Biochemist: A phenylalanine sits among the helical side chains of this site, with leucines and a tyrosine nearby and charged residues along its helix. The target is a MazG-like NTP pyrophosphohydrolase domain-containing protein from Bacillota, and the design is an 86-residue minibinder.

Target: MDGKTTIKYLQNFIRQKDYHPELLKDYFLKLTEEVGELSRAMRKGLKAPNPQEIKGTVDEELWDVIYYAIAIANLYDIDLEQVIKVKSRMNESRYPSPVVFEENR

Starting design: SEEERDLAAVLAFLADKRKARRLLEQLFNRMQDQFRQGVSQAEIMRRAEAWIERATSDPIARRALRVLAPIILGLMVPLEEKRRNQ

The two are predicted to dock like this:
């Protein structure tokens, strides 16, 4: 293991840990809850003071939003890394930018 | 813009954790039950709008729920159709 956490790794990890297509409602409700918590933390400027004290902070709530978005992607059998590549190419043609997505890193 | 007002309403609504959970769960359950009973998607959306008006008098919650209802339907329909075809 090279010590990098990839989108592919996270999708597989979350699928092994948390894959219940019959519970779509619960995943949706959790996602919306975590967006609400993120909004609260952002309004109050609650940034983690260090990597070990993240409870209730923007840092924690961002990960919780990402977690449930990935869990939902798994329910639809979406390959997020492929979607990212496709979308990045589409955006380059619509919104030119000096920053280029490097597909083969 | 209208998109900015929609976003603000959704974020404000979701920040009230208990109210948001209660109303979203009720909306989701209603839409799912209606879909399983064979109600058309257009009629499900019409009924969702009527229910939103009855479920809360809070204009922020109403606006947020109107934004979220079609998202809920779009999320659940493909998975419900997959389940039905198995």
């Amino acid at each position: 293991m090279d010590g990098k956490t990839t989108i592919k790794y996270l999708q597989n990890f979350i699928r092994q840990k948390d894959y219940h297509p019959e519970l779509l409602k619960d995943y949706f409700l959790k996602l919306t809850e975590e967006v609400g918590e993120l909004s609260r933390a952002m309004r109050k400027g609650l940034k983690a003071p260090n990597p070990q004290e993240i409870k209730g902070t923007v840092d924690e709530e961002l990960w919780d939003v990402i977690y449930y978005a990935i869990a939902i992607a798994n329910l639809y059998d979406i390959d997020l890394e492929q979607v990212i590549k496709v979308k990045s190419r589409m955006n380059e043609s619509r919104y030119p930018s000096p920053v280029v997505f490097e597909e083969n890193r | 813009s209208e998109e900015e007002r929609d976003l603000a309403a959704v974020l404000a609504f979701l920040a009230d954790k208990r109210k948001a959970r209660r109303l979203l769960e009720q909306l989701f359950n209603r839409m799912q039950d209606q879909f399983r009973q064979g109600v058309s998607q257009a009629e499900i959306m019409r009924r969702a709008e009527a229910w939103i008006e009855r479920a809360t008098s809070d204009p922020i919650a109403r606006r947020a729920l109107r934004v979220l209802a079609p998202i809920i339907l779009g999320l659940m329909v493909p998975l419900e159709e997959k389940r039905r075809n198995q």

How do they meet?

Structural biologist: The binder uses helices 1, 2 and 4, and the latter two touch that phenylalanine, target Phe28. Every structure and change in binding here is computed, not measured.

Biochemist: With the start as our working design, what does the candidate carrying I72M and L79Q do?

Structural biologist: Predicted affinity decreases. On binder helix 4, Ile72 rests against target Phe28, and Leu79 against target Leu24, Leu75 and Tyr76. The candidate has no reliable pose, so its new contacts are unknown. A polar glutamine may suit that greasy patch poorly, but either mutation could be responsible.

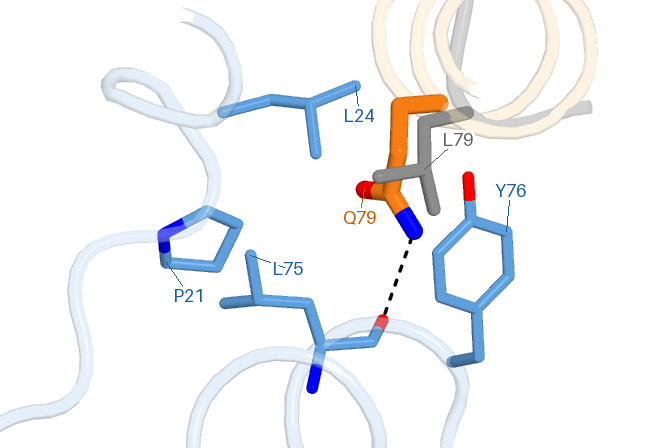
L79Q beside target Pro21, Leu24, Leu75 and Tyr76, with the old side chain gray, the new one orange and target residues blue. Here and below, any dashes link polar atoms that lie close in one sampled model; the text follows the consensus of the predictions, so the two can differ.

Biochemist: What about L11H and L14H, on helix 1?

Structural biologist: They lower predicted affinity. Binder Leu14 lies against target Thr32 and Val35, while Leu11 only grazes target Val35 and Ser39. The histidines cannot be placed with confidence, though their polar rings are plausibly a poor replacement for leucine beside a valine.

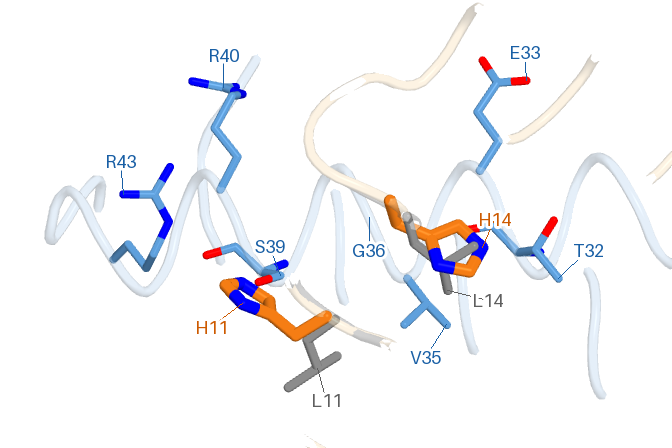
L14H and L11H, laid onto the earlier design's pose, near target Thr32, Val35, Gly36 and Ser39.

Biochemist: And A15I with L24W?

Structural biologist: Predicted affinity goes down. Binder Ala15 just reaches target Gly36, and binder Leu24, on helix 2, sits against target Thr32. Both replacements add bulk, so crowding is possible, but there is no dependable structure to show it.

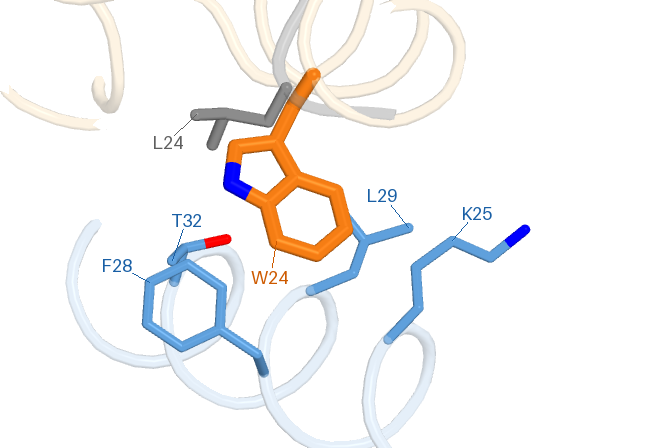
L24W with target Lys25, Phe28, Leu29 and Thr32.

Biochemist: How does P78F fare alone?

Structural biologist: It decreases predicted affinity. Pro78, in binder helix 4, leans on target Tyr76. Phenylalanine could in principle stack with tyrosine, but no convincing arrangement emerges. Proline's compact ring, or the bend it can give a helix, may fit better here.

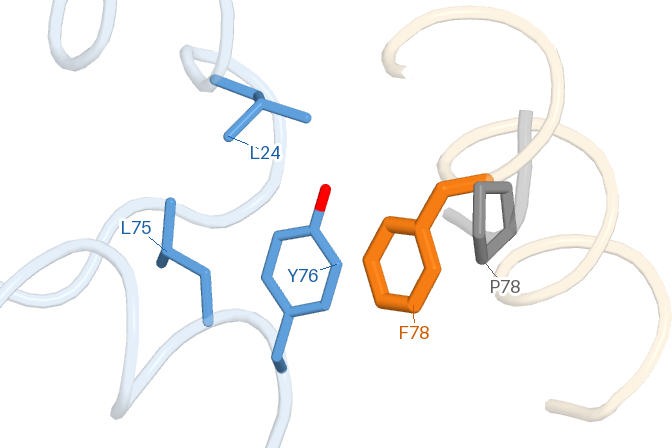
P78F near target Leu24, Leu75 and Tyr76.

Biochemist: What happens with R21K and F28R?

Structural biologist: Predicted affinity falls. Binder Arg21 lightly touches target Leu29 and Glu33, and lysine keeps its charge. The binder's own Phe28 nestles against target Leu24, Lys25 and Phe28. Putting a charge there seems the likelier cost, although the mutations come together and the resulting pose is uncertain.

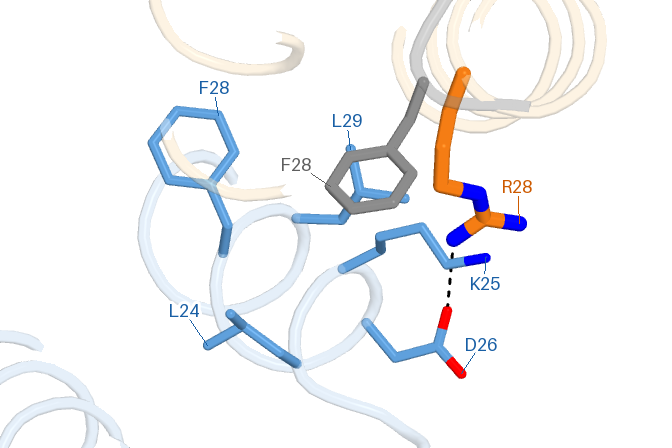
Binder F28R among target Leu24, Lys25, Phe28 and Leu29.

Biochemist: And the candidate with A15S and P78G?

Structural biologist: Its predicted affinity is lower. Binder Ala15 has only its slight contact with target Gly36 to lose, whereas glycine removes the proline ring that meets target Tyr76 and may loosen the helix. That is an inference, since the new complex is poorly defined.

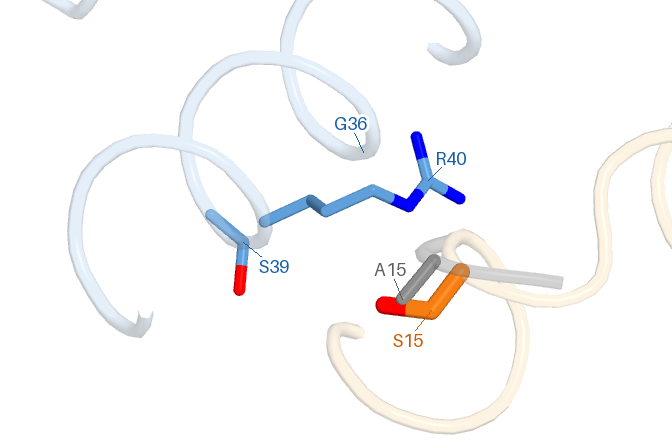
A15S beside target Gly36, Ser39 and Arg40.

Biochemist: What do L11M and F28L give?

Structural biologist: A decrease in predicted affinity, with no trustworthy pose. Both positions stay hydrophobic. Binder Leu11 is peripheral, so I suspect that leucine at binder position 28 covers target Leu24, Lys25 and Phe28 less well than the flat aromatic ring does. The methionine could also contribute.

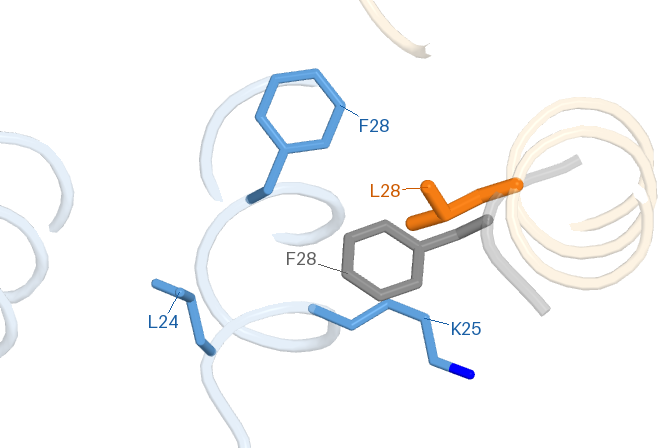
Binder F28L with target Leu24, Lys25 and Phe28.

Biochemist: How about K17I together with L75H?

Structural biologist: Predicted affinity drops. Binder Lys17 forms salt bridges with target Glu33 and Glu37, which isoleucine cannot do. Binder Leu75 contacts target Phe28 and Tyr76, and its backbone hydrogen-bonds to that tyrosine. The new geometry is unresolved, but charge pairing and nonpolar packing could both suffer.

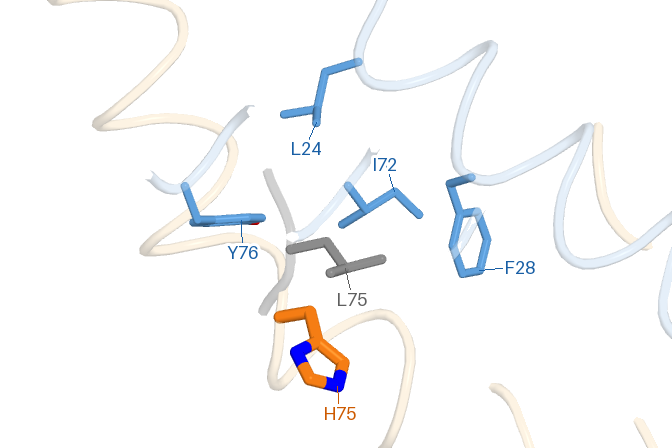
Binder L75H near target Leu24, Phe28, Ile72 and Tyr76.

Biochemist: And R21V by itself?

Structural biologist: That reduces predicted affinity, so the start remains the working design. Binder Arg21's faint contacts with target Leu29 and Glu33 hardly explain this, and the valine has no settled placement. Losing a positive charge near the glutamate may matter, as may valine's weaker preference for helices.

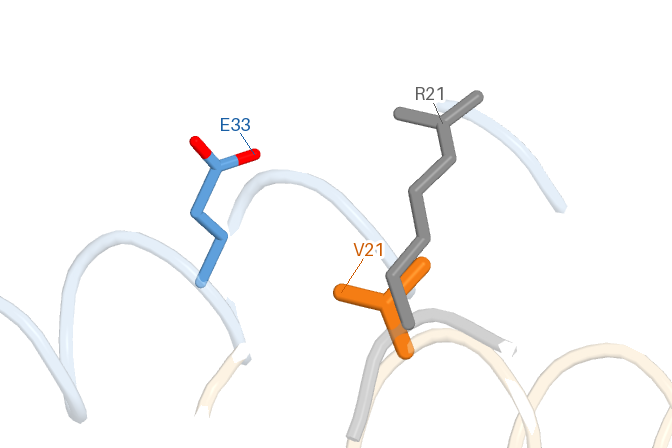
R21V beside target Glu33.

Biochemist: What does R83L do?

Structural biologist: Predicted affinity increases. Arg83, near the end of binder helix 4, has no lasting contact with the target, whereas leucine settles against target Pro21 in a loop. Binder Lys82 also gains a hydrogen bond to the backbone of target Leu75, while binder Pro78 eases off target Tyr76. A nonpolar side chain probably suits the ring of Pro21 better than a flexible, charged one. This candidate becomes the working design.

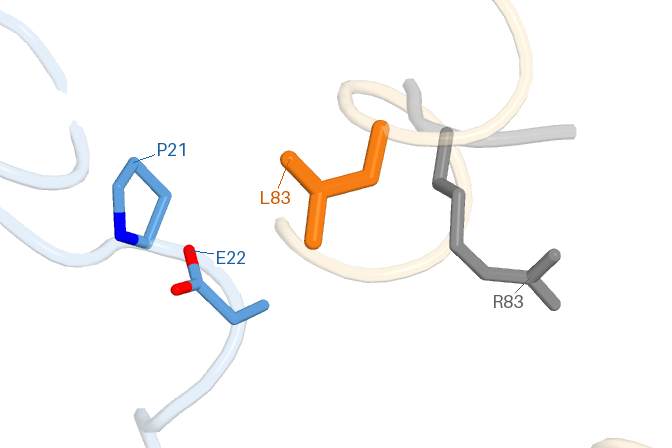
R83L with target Pro21 and Glu22.

Biochemist: On that background, what about L14W?

Structural biologist: Predicted affinity decreases sharply. Binder Leu14 fits against target Thr32 and Val35, close to the surface of the target helix. Tryptophan may simply be too large there, although the prediction offers no firm pose in which to see a clash.

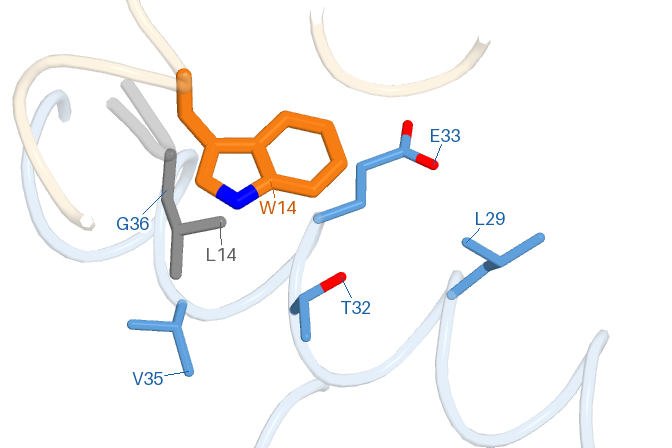
L14W near target Leu29, Thr32, Glu33, Val35 and Gly36.

Biochemist: And K17R with I72S?

Structural biologist: The pair brings a large decrease in predicted affinity, and the binder's placement is unclear. Arginine keeps the charge that binder Lys17 offers target Glu33 and Glu37, though with a different shape. Serine removes most of the hydrocarbon that binder Ile72 sets against target Phe28. That looks more damaging, but the effects cannot be separated.

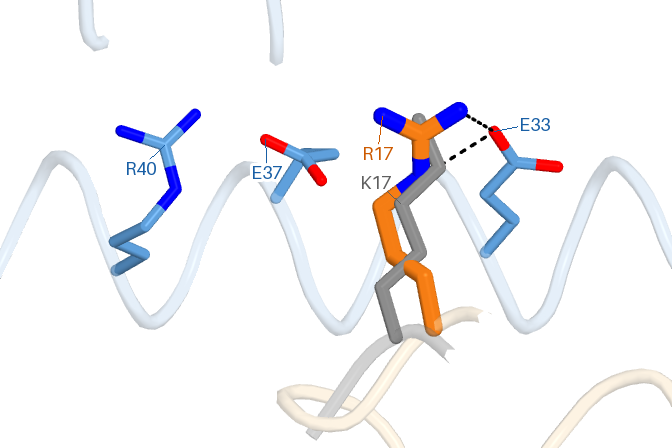
K17R beside target Glu33, Glu37 and Arg40.

Biochemist: What comes of F28W and L75K?

Structural biologist: Predicted affinity is far lower. Binder Phe28 and Leu75 both press on target Phe28, from different helices. A larger ring and a new charge could each disturb that hydrophobic cluster, though neither can be located reliably.

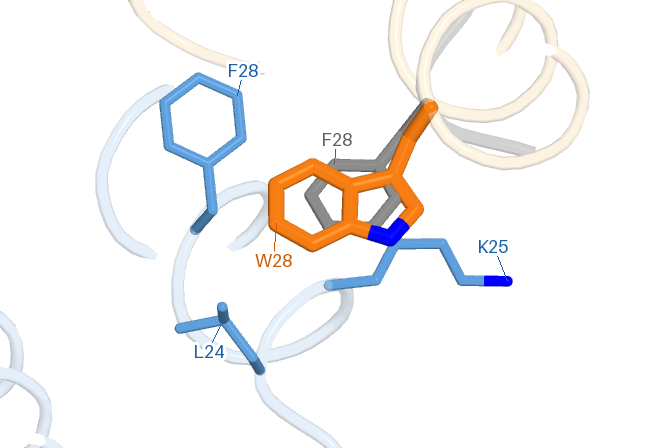
Binder F28W with target Leu24, Lys25 and Phe28.

Biochemist: How does the candidate with M76V and P78I compare?

Structural biologist: Predicted affinity falls steeply. In the working design, binder Met76 only brushes target Leu24 and Tyr76, and Pro78 brushes the same tyrosine. Such light contacts do not account for the loss, and the new ones are unknown. Two beta-branched residues might alter the shape of helix 4.

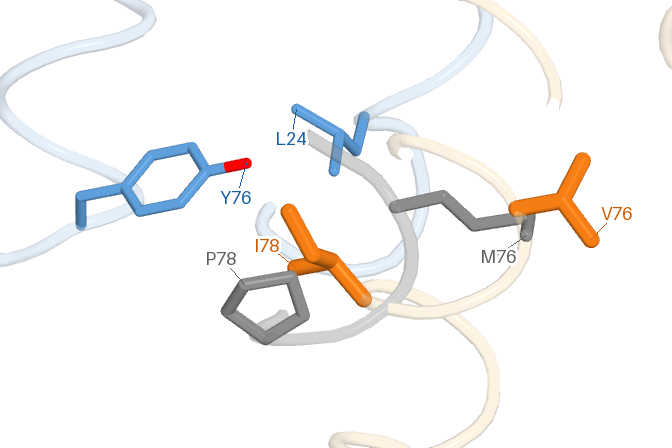
P78I and M76V near target Leu24 and Tyr76.

Biochemist: What about A15Q and L68F?

Structural biologist: They increase predicted affinity. In the working design, binder Ala15 hydrogen-bonds through its backbone to target Arg40. Glutamine keeps that bond and adds side-chain hydrogen bonds to Arg40 and the backbone of target Gly36. On helix 4, binder Leu68 makes no consistent contact, but phenylalanine reaches target Phe28 and Thr32. Binder Leu14 also gains contact with Gly36, while binder Arg21 loses a salt bridge it has with target Glu33 in the working design. The added polar bonds, the aromatic packing or both could explain the gain. Both mutations join R83L in the working design.

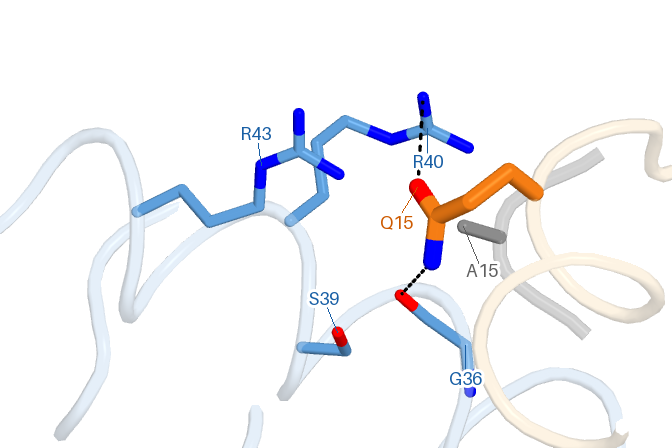
A15Q with target Gly36, Ser39, Arg40 and Arg43.

Biochemist: And L24N with M76I?

Structural biologist: Predicted affinity rises. Binder Leu24 touches target Thr32, whereas the asparagine lies against target Phe28. Binder Ile76, like the methionine, only skims target Leu24 and Tyr76. Elsewhere, binder Leu75 gains contact with target Leu24, binder Pro78 returns to Tyr76, and the salt bridge with target Glu33 passes from binder Lys17 to Arg21. This suggests a subtle reseating of the helices, which cannot be assigned to either mutation alone. Both are kept.

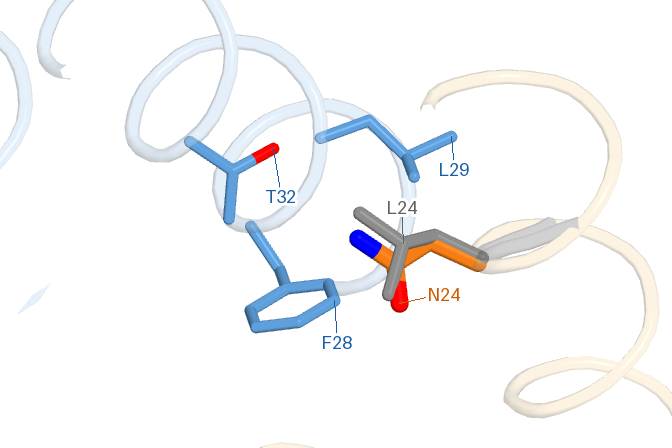
Binder L24N beside target Phe28, Leu29 and Thr32.

Biochemist: Which design ranks highest overall?

Structural biologist: The one carrying A15Q, L24N, L68F, M76I and R83L, whose predicted affinity is far above that of the start.

Its sequence: SEEERDLAAVLAFLQDKRKARRLNEQLFNRMQDQFRQGVSQAEIMRRAEAWIERATSDPIARRALRVFAPIILGLIVPLEEKLRNQ

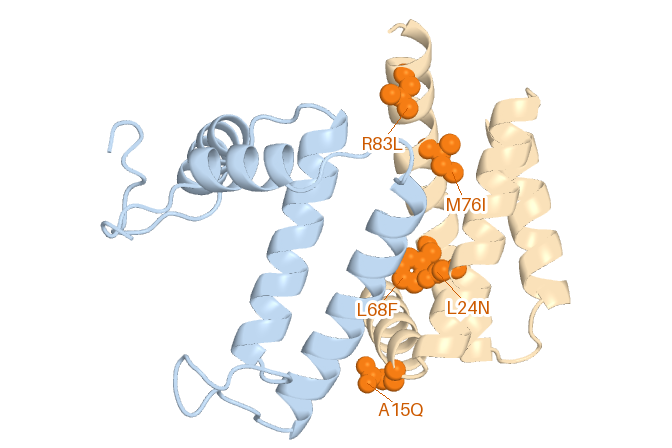
The whole final complex, with the target pale blue, the binder pale orange and side chains that differ from the start as orange spheres.

Biochemist: So what does this target want from a binder?

Structural biologist: The predictions favor a largely hydrophobic enclosure for target Phe28, built from binder Phe28, Phe68, Ile72 and Leu75, with Asn24 alongside. Binder Pro78 and Leu79 extend that surface over target Tyr76. Leucines serve at either end, with Leu14 against target Thr32, Val35 and Gly36, and Leu83 against target Pro21.

Around that core, they favor matching polar groups. In the final model, binder Gln15 hydrogen-bonds with target Gly36, Arg40 and Arg43. Binder Arg21 pairs with target Glu33, binder Glu25 and Asn29 engage target Lys25, and binder Lys82 reaches target Tyr19 and Asp77.

Single mutations give the clearest things to avoid in the binder: tryptophan at 14, valine at 21, phenylalanine at 78, and arginine in place of leucine at 83. The paired mutations suggest, less firmly, keeping phenylalanine at 28 and lysine at 17, and keeping polar or charged side chains out of positions 72, 75 and 79.